The target is a DUF4406 domain-containing protein from Dyadobacter.

Target sequence: MKKIYISGKITGVPIEQARAKFAEAERILMCSGMDPVNPMKNGLPETASWKEHMVEDIEMLLDCQAILMLSCWRTSKGAKIKKAIAEQMGMEILTFKERNIDQKNSGAIRQS

Starting antibody Fv, with its heavy chain (HC) and light chain (LC) each numbered sequentially: VH: QVQLVQSGAEVKKPGSSVKVSCKASGGSFSDDYIIWVRQAPGQGLEWMGRILPSDGVANYAQKFQGRVTITADKSTTTAYMELSSLRSEDTAVYYCARDRRKGYTYALDDWGQGTLVTVSS VL: DIQMTQSPSTLSASVGDRVTITCRASQSVRNLLAWYQQKPGKAPKLLIYKASKLQSGVPSRFSGSGSGTEFTLTISSLQPDDFATYYCQQSFSLPWTFGQGTKLEIK

All structures and effects on binding described here are computed, and none has been measured.

Q: With the starting antibody as the reference, what do HC Y33->E, HC G103->A and HC Y104->K do together?

A: This design is expected to be a much weaker binder, and it adopts a different pose. In the reference, HC Y33 hydrogen-bonds to target E26 and lies against M30, HC G103 makes a backbone-to-backbone hydrogen bond with target K41, and HC Y104 rests on target V37, K41 and M60 while bonding to the N38 backbone.

Afterwards, HC E33 and A103 have no lasting contact, and HC K104 forms a salt bridge with target E56 instead. Trading aromatic rings for charges plausibly gives up valuable nonpolar packing, though no mutation can be blamed individually.

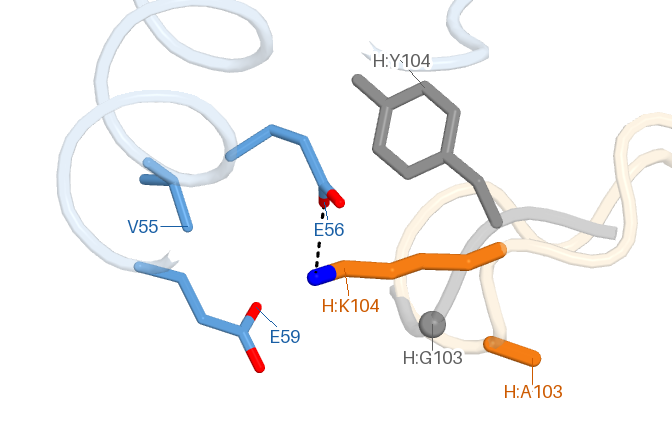
HC Y104->K and G103->A near target V55, E56 and E59, with the old binder laid onto the new pose, old side chains in gray, new ones in orange and target residues in blue. Dashes in these pictures mark polar contacts in a single prediction; a bond that most other predictions lack is treated as absent in the text.

Q: What happens with HC R50->A alone?

A: The mutation is predicted to be severely damaging, leaving no reliable pose. HC R50, in CDR-H2, forms a salt bridge with target D35 and a hydrogen bond to the M34 backbone. Alanine has neither the reach nor the charge for these, which suggests that the arginine anchors the interface.

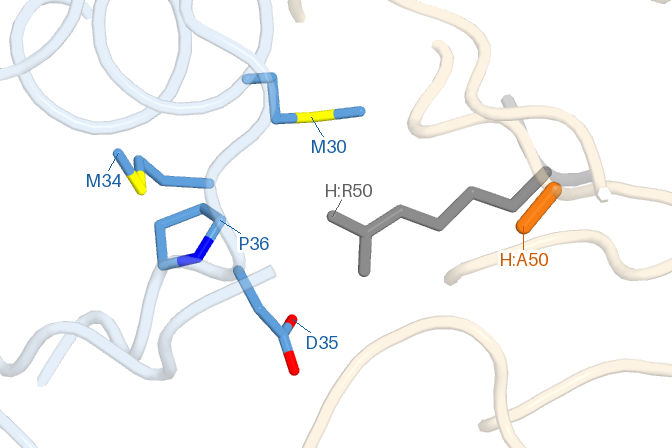
HC R50->A laid onto the reference pose, near target M30, M34, D35 and P36.

Q: How does LC F92->L fare?

A: It is predicted to be tolerated, with little change, and the reference stays. LC F92, in CDR-L3, leans on target Q65, and leucine does the same. This contact apparently does not need an aromatic ring.

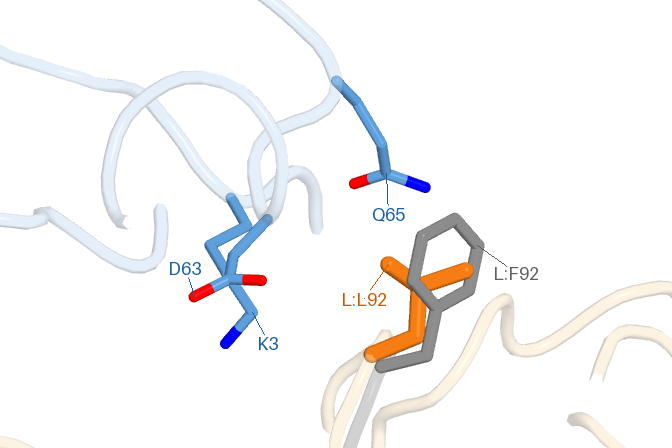
LC F92->L beside target K3, D63 and Q65.

Q: What about combining HC N59->G, HC Y104->F and LC L94->K?

A: The combination is computed to be strongly unfavorable, and no dependable pose emerges. Glycine removes the HC N59 side chain that hydrogen-bonds to the target M30 backbone. Phenylalanine keeps the ring of HC Y104 but lacks its hydroxyl, the likely partner of the target N38 backbone. Lysine puts a charge where LC L94 lies against target M1 and D35. Any of these could contribute.

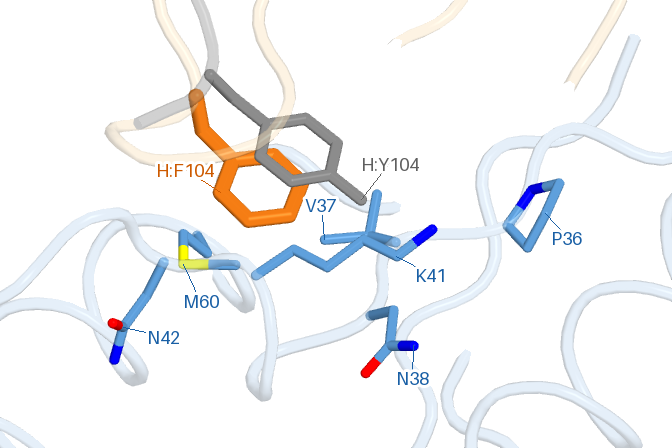
HC Y104->F among target V37, N38, K41 and M60.

Q: Suppose HC G103->L is paired with LC R30->K and LC S91->R. What follows?

A: A weaker binder is expected. The LC contacts survive: K30 bonds to the backbone of target L62 and C64 as arginine does, and R91 keeps the backbone hydrogen bond to target K3.

The disruption appears in CDR-H3. HC L103 loses the bond to target K41, HC K102 leaves G43, and HC R101 switches its salt bridge from D35 to E26, coming close to the like charge of K41. Since alanine at HC 103 also loses contact, this loop may need glycine's small size or flexibility, although neither substitution is tested alone.

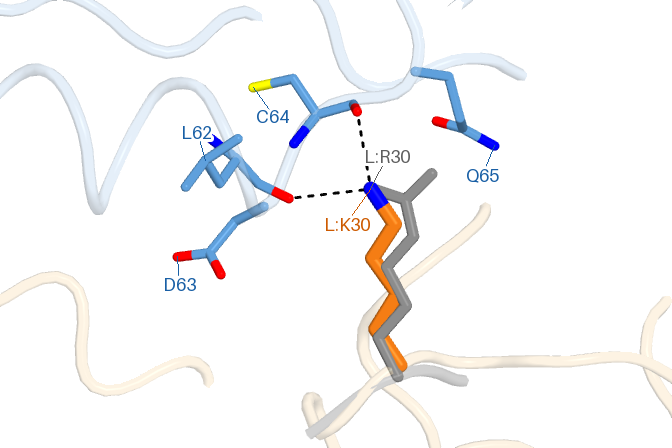
LC R30->K beside target L62, D63, C64 and Q65.

Q: What is the effect of HC K102->Y, HC Y106->G and LC L32->F?

A: Together they are predicted to be highly damaging, with no trustworthy placement on the target. In the reference, HC K102 touches target G43, while HC Y106 and LC L32 both press against target K3 and D63, the tyrosine also hydrogen-bonding to D63. Glycine probably leaves a gap in that shared patch, and the new rings may crowd their surroundings, but these effects cannot be separated.

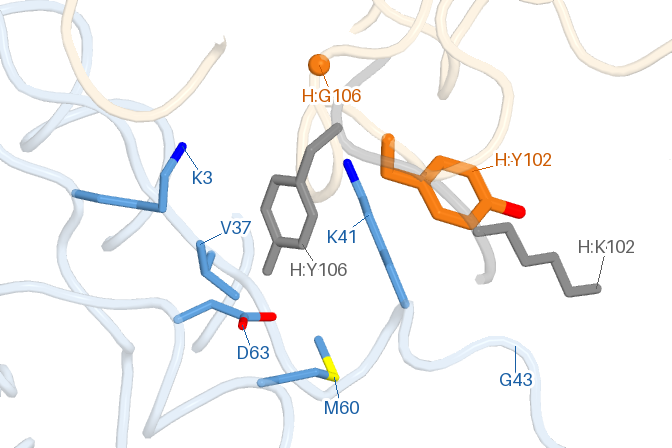
HC K102->Y and Y106->G laid onto the reference pose, near target K3, K41, G43 and D63.

Q: How do HC K102->P, HC D109->E and LC N31->S compare with the reference?

A: This design is expected to be a stronger binder and becomes the reference, so all three mutations carry forward. HC P102 sits against target G43, as the lysine does. HC 109 has no steady target contact with either residue, and LC S31 gives up the asparagine's faint touch on target D63.

The contacts do not explain the gain: the HC R101 salt bridge to target D35 and the HC Y106 hydrogen bond to D63 actually disappear. Proline might stiffen CDR-H3, or help by removing a positive charge near target K41, but the credit belongs to the set.

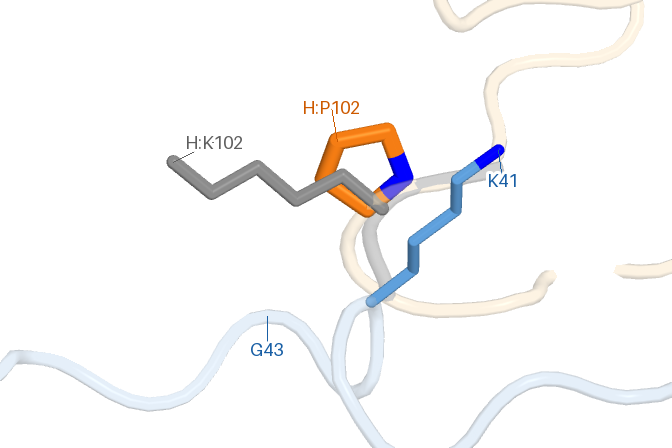
HC K102->P beside target K41 and G43.

Q: What does HC L52->I do?

A: It is computed to be about neutral and is not kept. HC L52, in CDR-H2, contacts target E26 and M30 on a helix. Isoleucine, which branches closer to the backbone, retains only M30, so the E26 contact seems dispensable at this position.

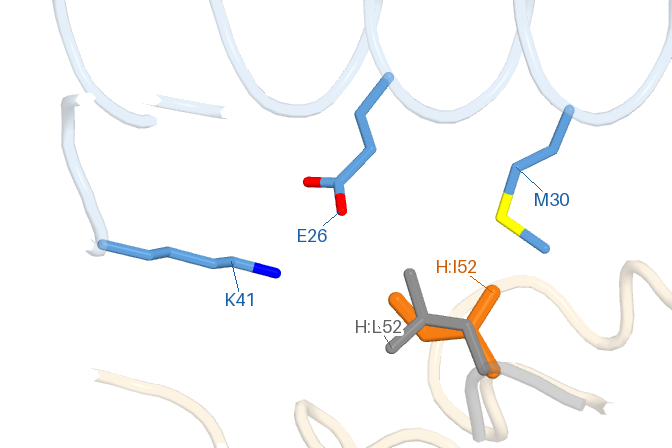
HC L52->I near target E26, M30 and K41.

Q: And HC L52->Y?

A: Tyrosine is predicted to be tolerated, with no clear gain, so leucine stays. The ring keeps the contact with target M30, loses E26 and adds a hydrogen bond to K41. An exposed hydrogen bond competes with water and may bring little net benefit. All three residues tried here cover M30, which is probably the position's main job.

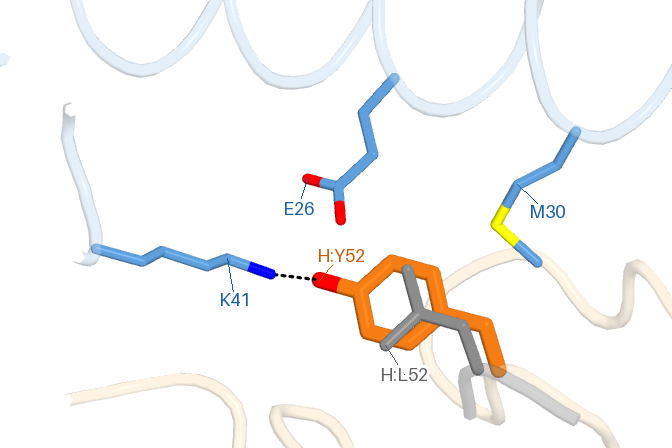
HC L52->Y near target E26, M30 and K41.

Q: How does HC D55->N change things?

A: The mutation is predicted to be advantageous and joins the reference. Both aspartate and asparagine at this CDR-H2 position lie against target R27, so the contacts alone give no reason. Removing a negative charge beside an arginine may seem a poor trade, but the aspartate makes no salt bridge with it. A neutral amide may be easier to shield from water, or better suited to the nearby acidic target E26.

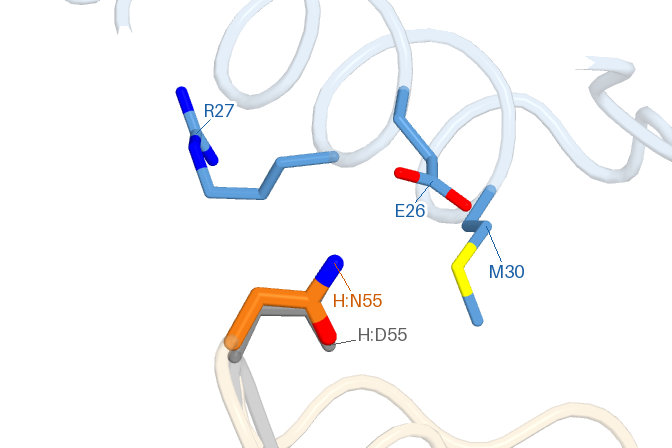
HC D55->N beside target E26, R27 and M30.

Q: What comes of HC D31->G with LC R30->Y and LC L94->I?

A: A far weaker binder is expected, and its pose is uncertain. In the reference, HC D31 only grazes target K41, LC R30 bonds to the backbone of target L62 and C64, and LC L94 meets target M1 and D35. Glycine could loosen CDR-H1, tyrosine cannot reproduce arginine's bonding, and isoleucine could strain CDR-L3. Which of these matters is unresolved.

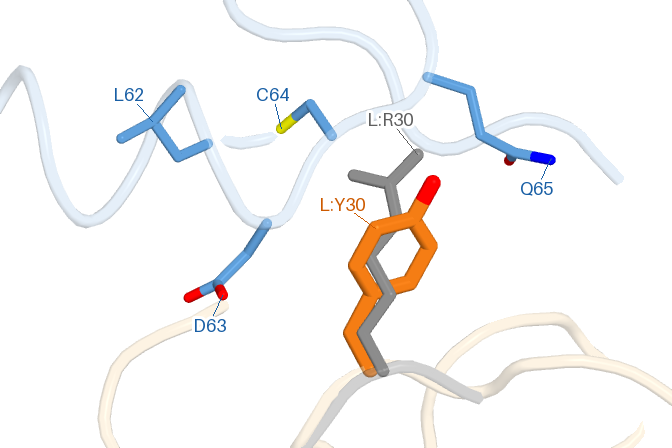
LC R30->Y laid onto the reference pose, near target L62, D63, C64 and Q65.

Q: What does LC L94->S do on its own?

A: Serine is computed to make little difference and is not adopted. It keeps the backbone-to-backbone hydrogen bond with target M1 and still touches that residue, losing only the contact with D35. The bulk of leucine therefore looks unnecessary here.

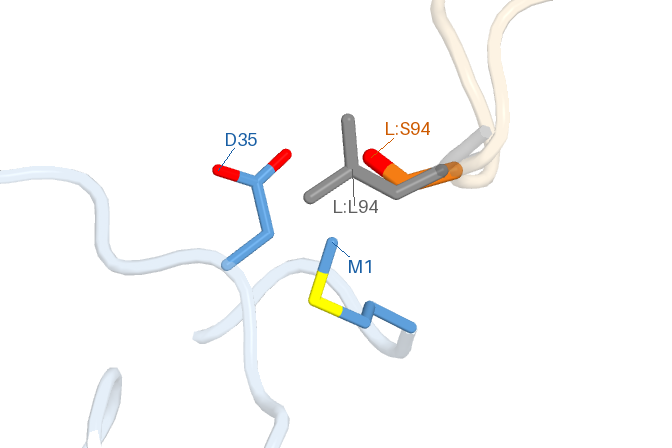
LC L94->S beside target M1 and D35.

Q: How about LC R30->W?

A: This mutation is predicted to be tolerated, and the reference is unchanged. The hydrogen bonds from CDR-L1 to the backbone of target L62 and C64 give way to ring packing against D63, C64 and Q65. Elsewhere, HC D31 gains a backbone hydrogen bond to target K41. The new contacts seem to offset the old, so losing arginine alone is unlikely to explain the result of the design containing LC R30->Y.

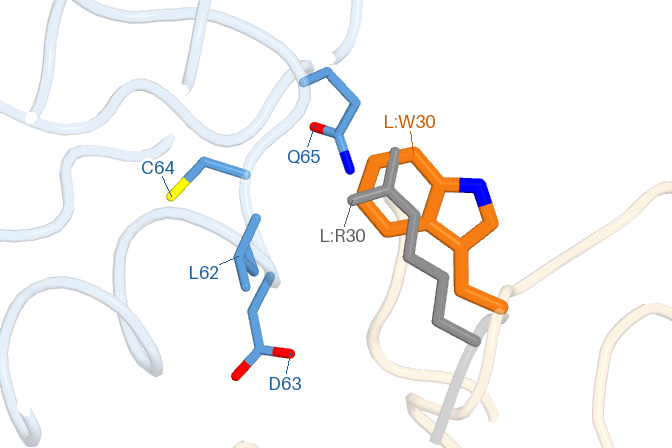
LC R30->W beside target L62, D63, C64 and Q65.

Q: What happens when HC N59->Y, LC R30->K and LC L94->Y are combined?

A: The set is computed to be unfavorable. HC Y59 still touches target M1 but loses the asparagine's bond to the M30 backbone. LC K30 keeps its bonds to target L62 and C64 and adds contact with D63. LC Y94 stays against target M1 and D35, exchanging the backbone bond with M1 for a hydrogen bond to D35.

Other contacts suffer too: HC R50 loses its salt bridge with target D35, HC Y33 its hydrogen bond to E26, and HC L52 its contact with E26. Two large rings near target M1 may push the HC out of position.

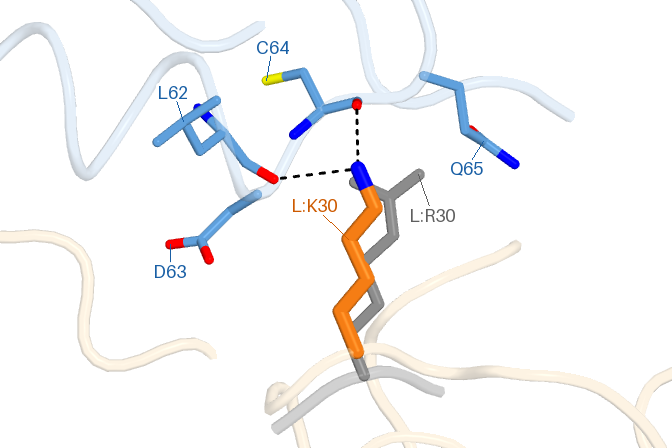
LC R30->K near target L62, D63, C64 and Q65.

Q: What do HC Y106->W, LC L32->V and LC F92->Y produce?

A: This design is expected to be a weaker binder. HC W106 keeps target K3 but shifts from D63 to V37, while the shorter LC V32 keeps D63 and loses K3. LC Y92 rests on target Q65 as phenylalanine does. A poorer fit over the K3 and D63 patch is a plausible cause, though no single mutation is isolated.

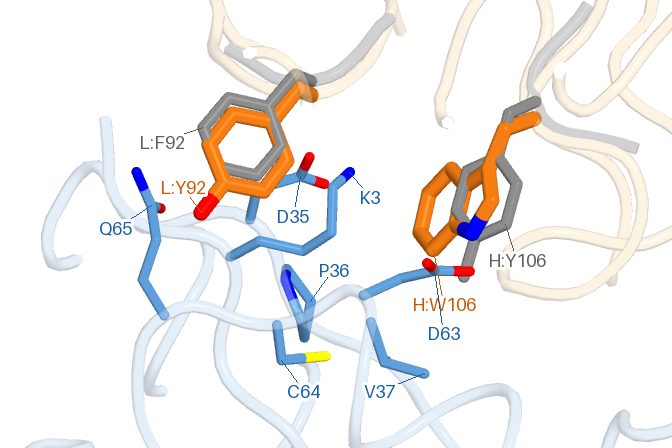
HC Y106->W and LC F92->Y near target K3, V37, D63 and Q65.

Q: How does LC L32->I fare by itself?

A: It is predicted to be tolerated, with no real change, and leucine is retained. Like valine, isoleucine touches target D63 but not K3, and LC L94 also loses its backbone bond with target M1. Neither loss appears costly, which hints that the previous design suffers from more than LC 32 leaving K3.

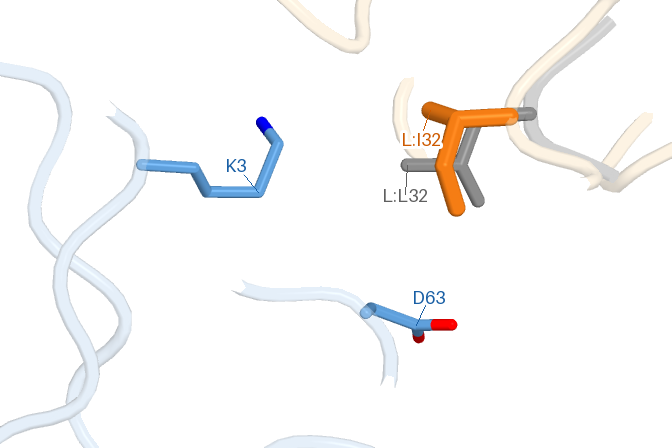
LC L32->I beside target K3 and D63.

The best design overall carries HC D55->N, HC K102->P, HC D109->E and LC N31->S. It is expected to be a much stronger binder than the starting antibody, and its interface is modelled with confidence.

Final sequence: VH: QVQLVQSGAEVKKPGSSVKVSCKASGGSFSDDYIIWVRQAPGQGLEWMGRILPSNGVANYAQKFQGRVTITADKSTTTAYMELSSLRSEDTAVYYCARDRRPGYTYALEDWGQGTLVTVSS VL: DIQMTQSPSTLSASVGDRVTITCRASQSVRSLLAWYQQKPGKAPKLLIYKASKLQSGVPSRFSGSGSGTEFTLTISSLQPDDFATYYCQQSFSLPWTFGQGTKLEIK

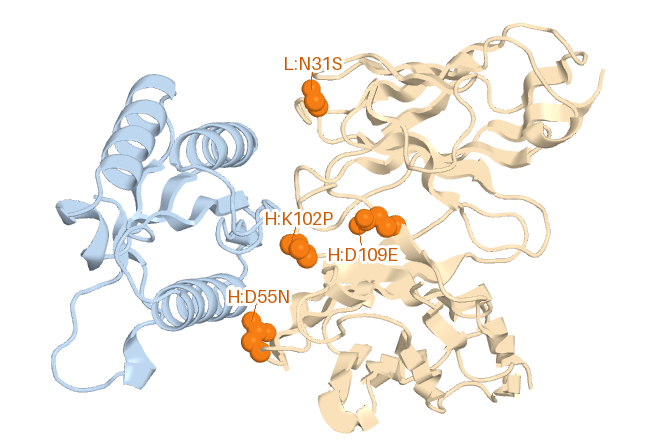
The whole final complex, with the target in pale blue, the binder in pale orange and the side chains that differ from the start as orange spheres.

What, then, does this target want? The predictions favor a long, positive side chain at HC 50 to pair with target D35, the clearest requirement from a single mutation. Along the target helix, they favor nonpolar cover for M30, supplied by HC Y33, L52 and V57, and neutral asparagine over aspartate at HC 55 beside R27. HC N59 adds a hydrogen bond to the M30 backbone.

In CDR-H3, the favored design has proline at HC 102, introduced together with HC E109 and LC S31. It also keeps glycine at HC 103 for the backbone bond with target K41, tyrosine at HC 104 against V37, K41 and M60, and tyrosine at HC 106 against K3 and D63. The evidence for all of these comes from combined mutations.

HC 52 and LC 30, 32, 92 and 94 each accept at least one alternative, though with no predicted gain. The predictions argue against shortening HC R50 and, less specifically, against combinations that replace the interface tyrosines, enlarge HC G103 or crowd large rings around target M1.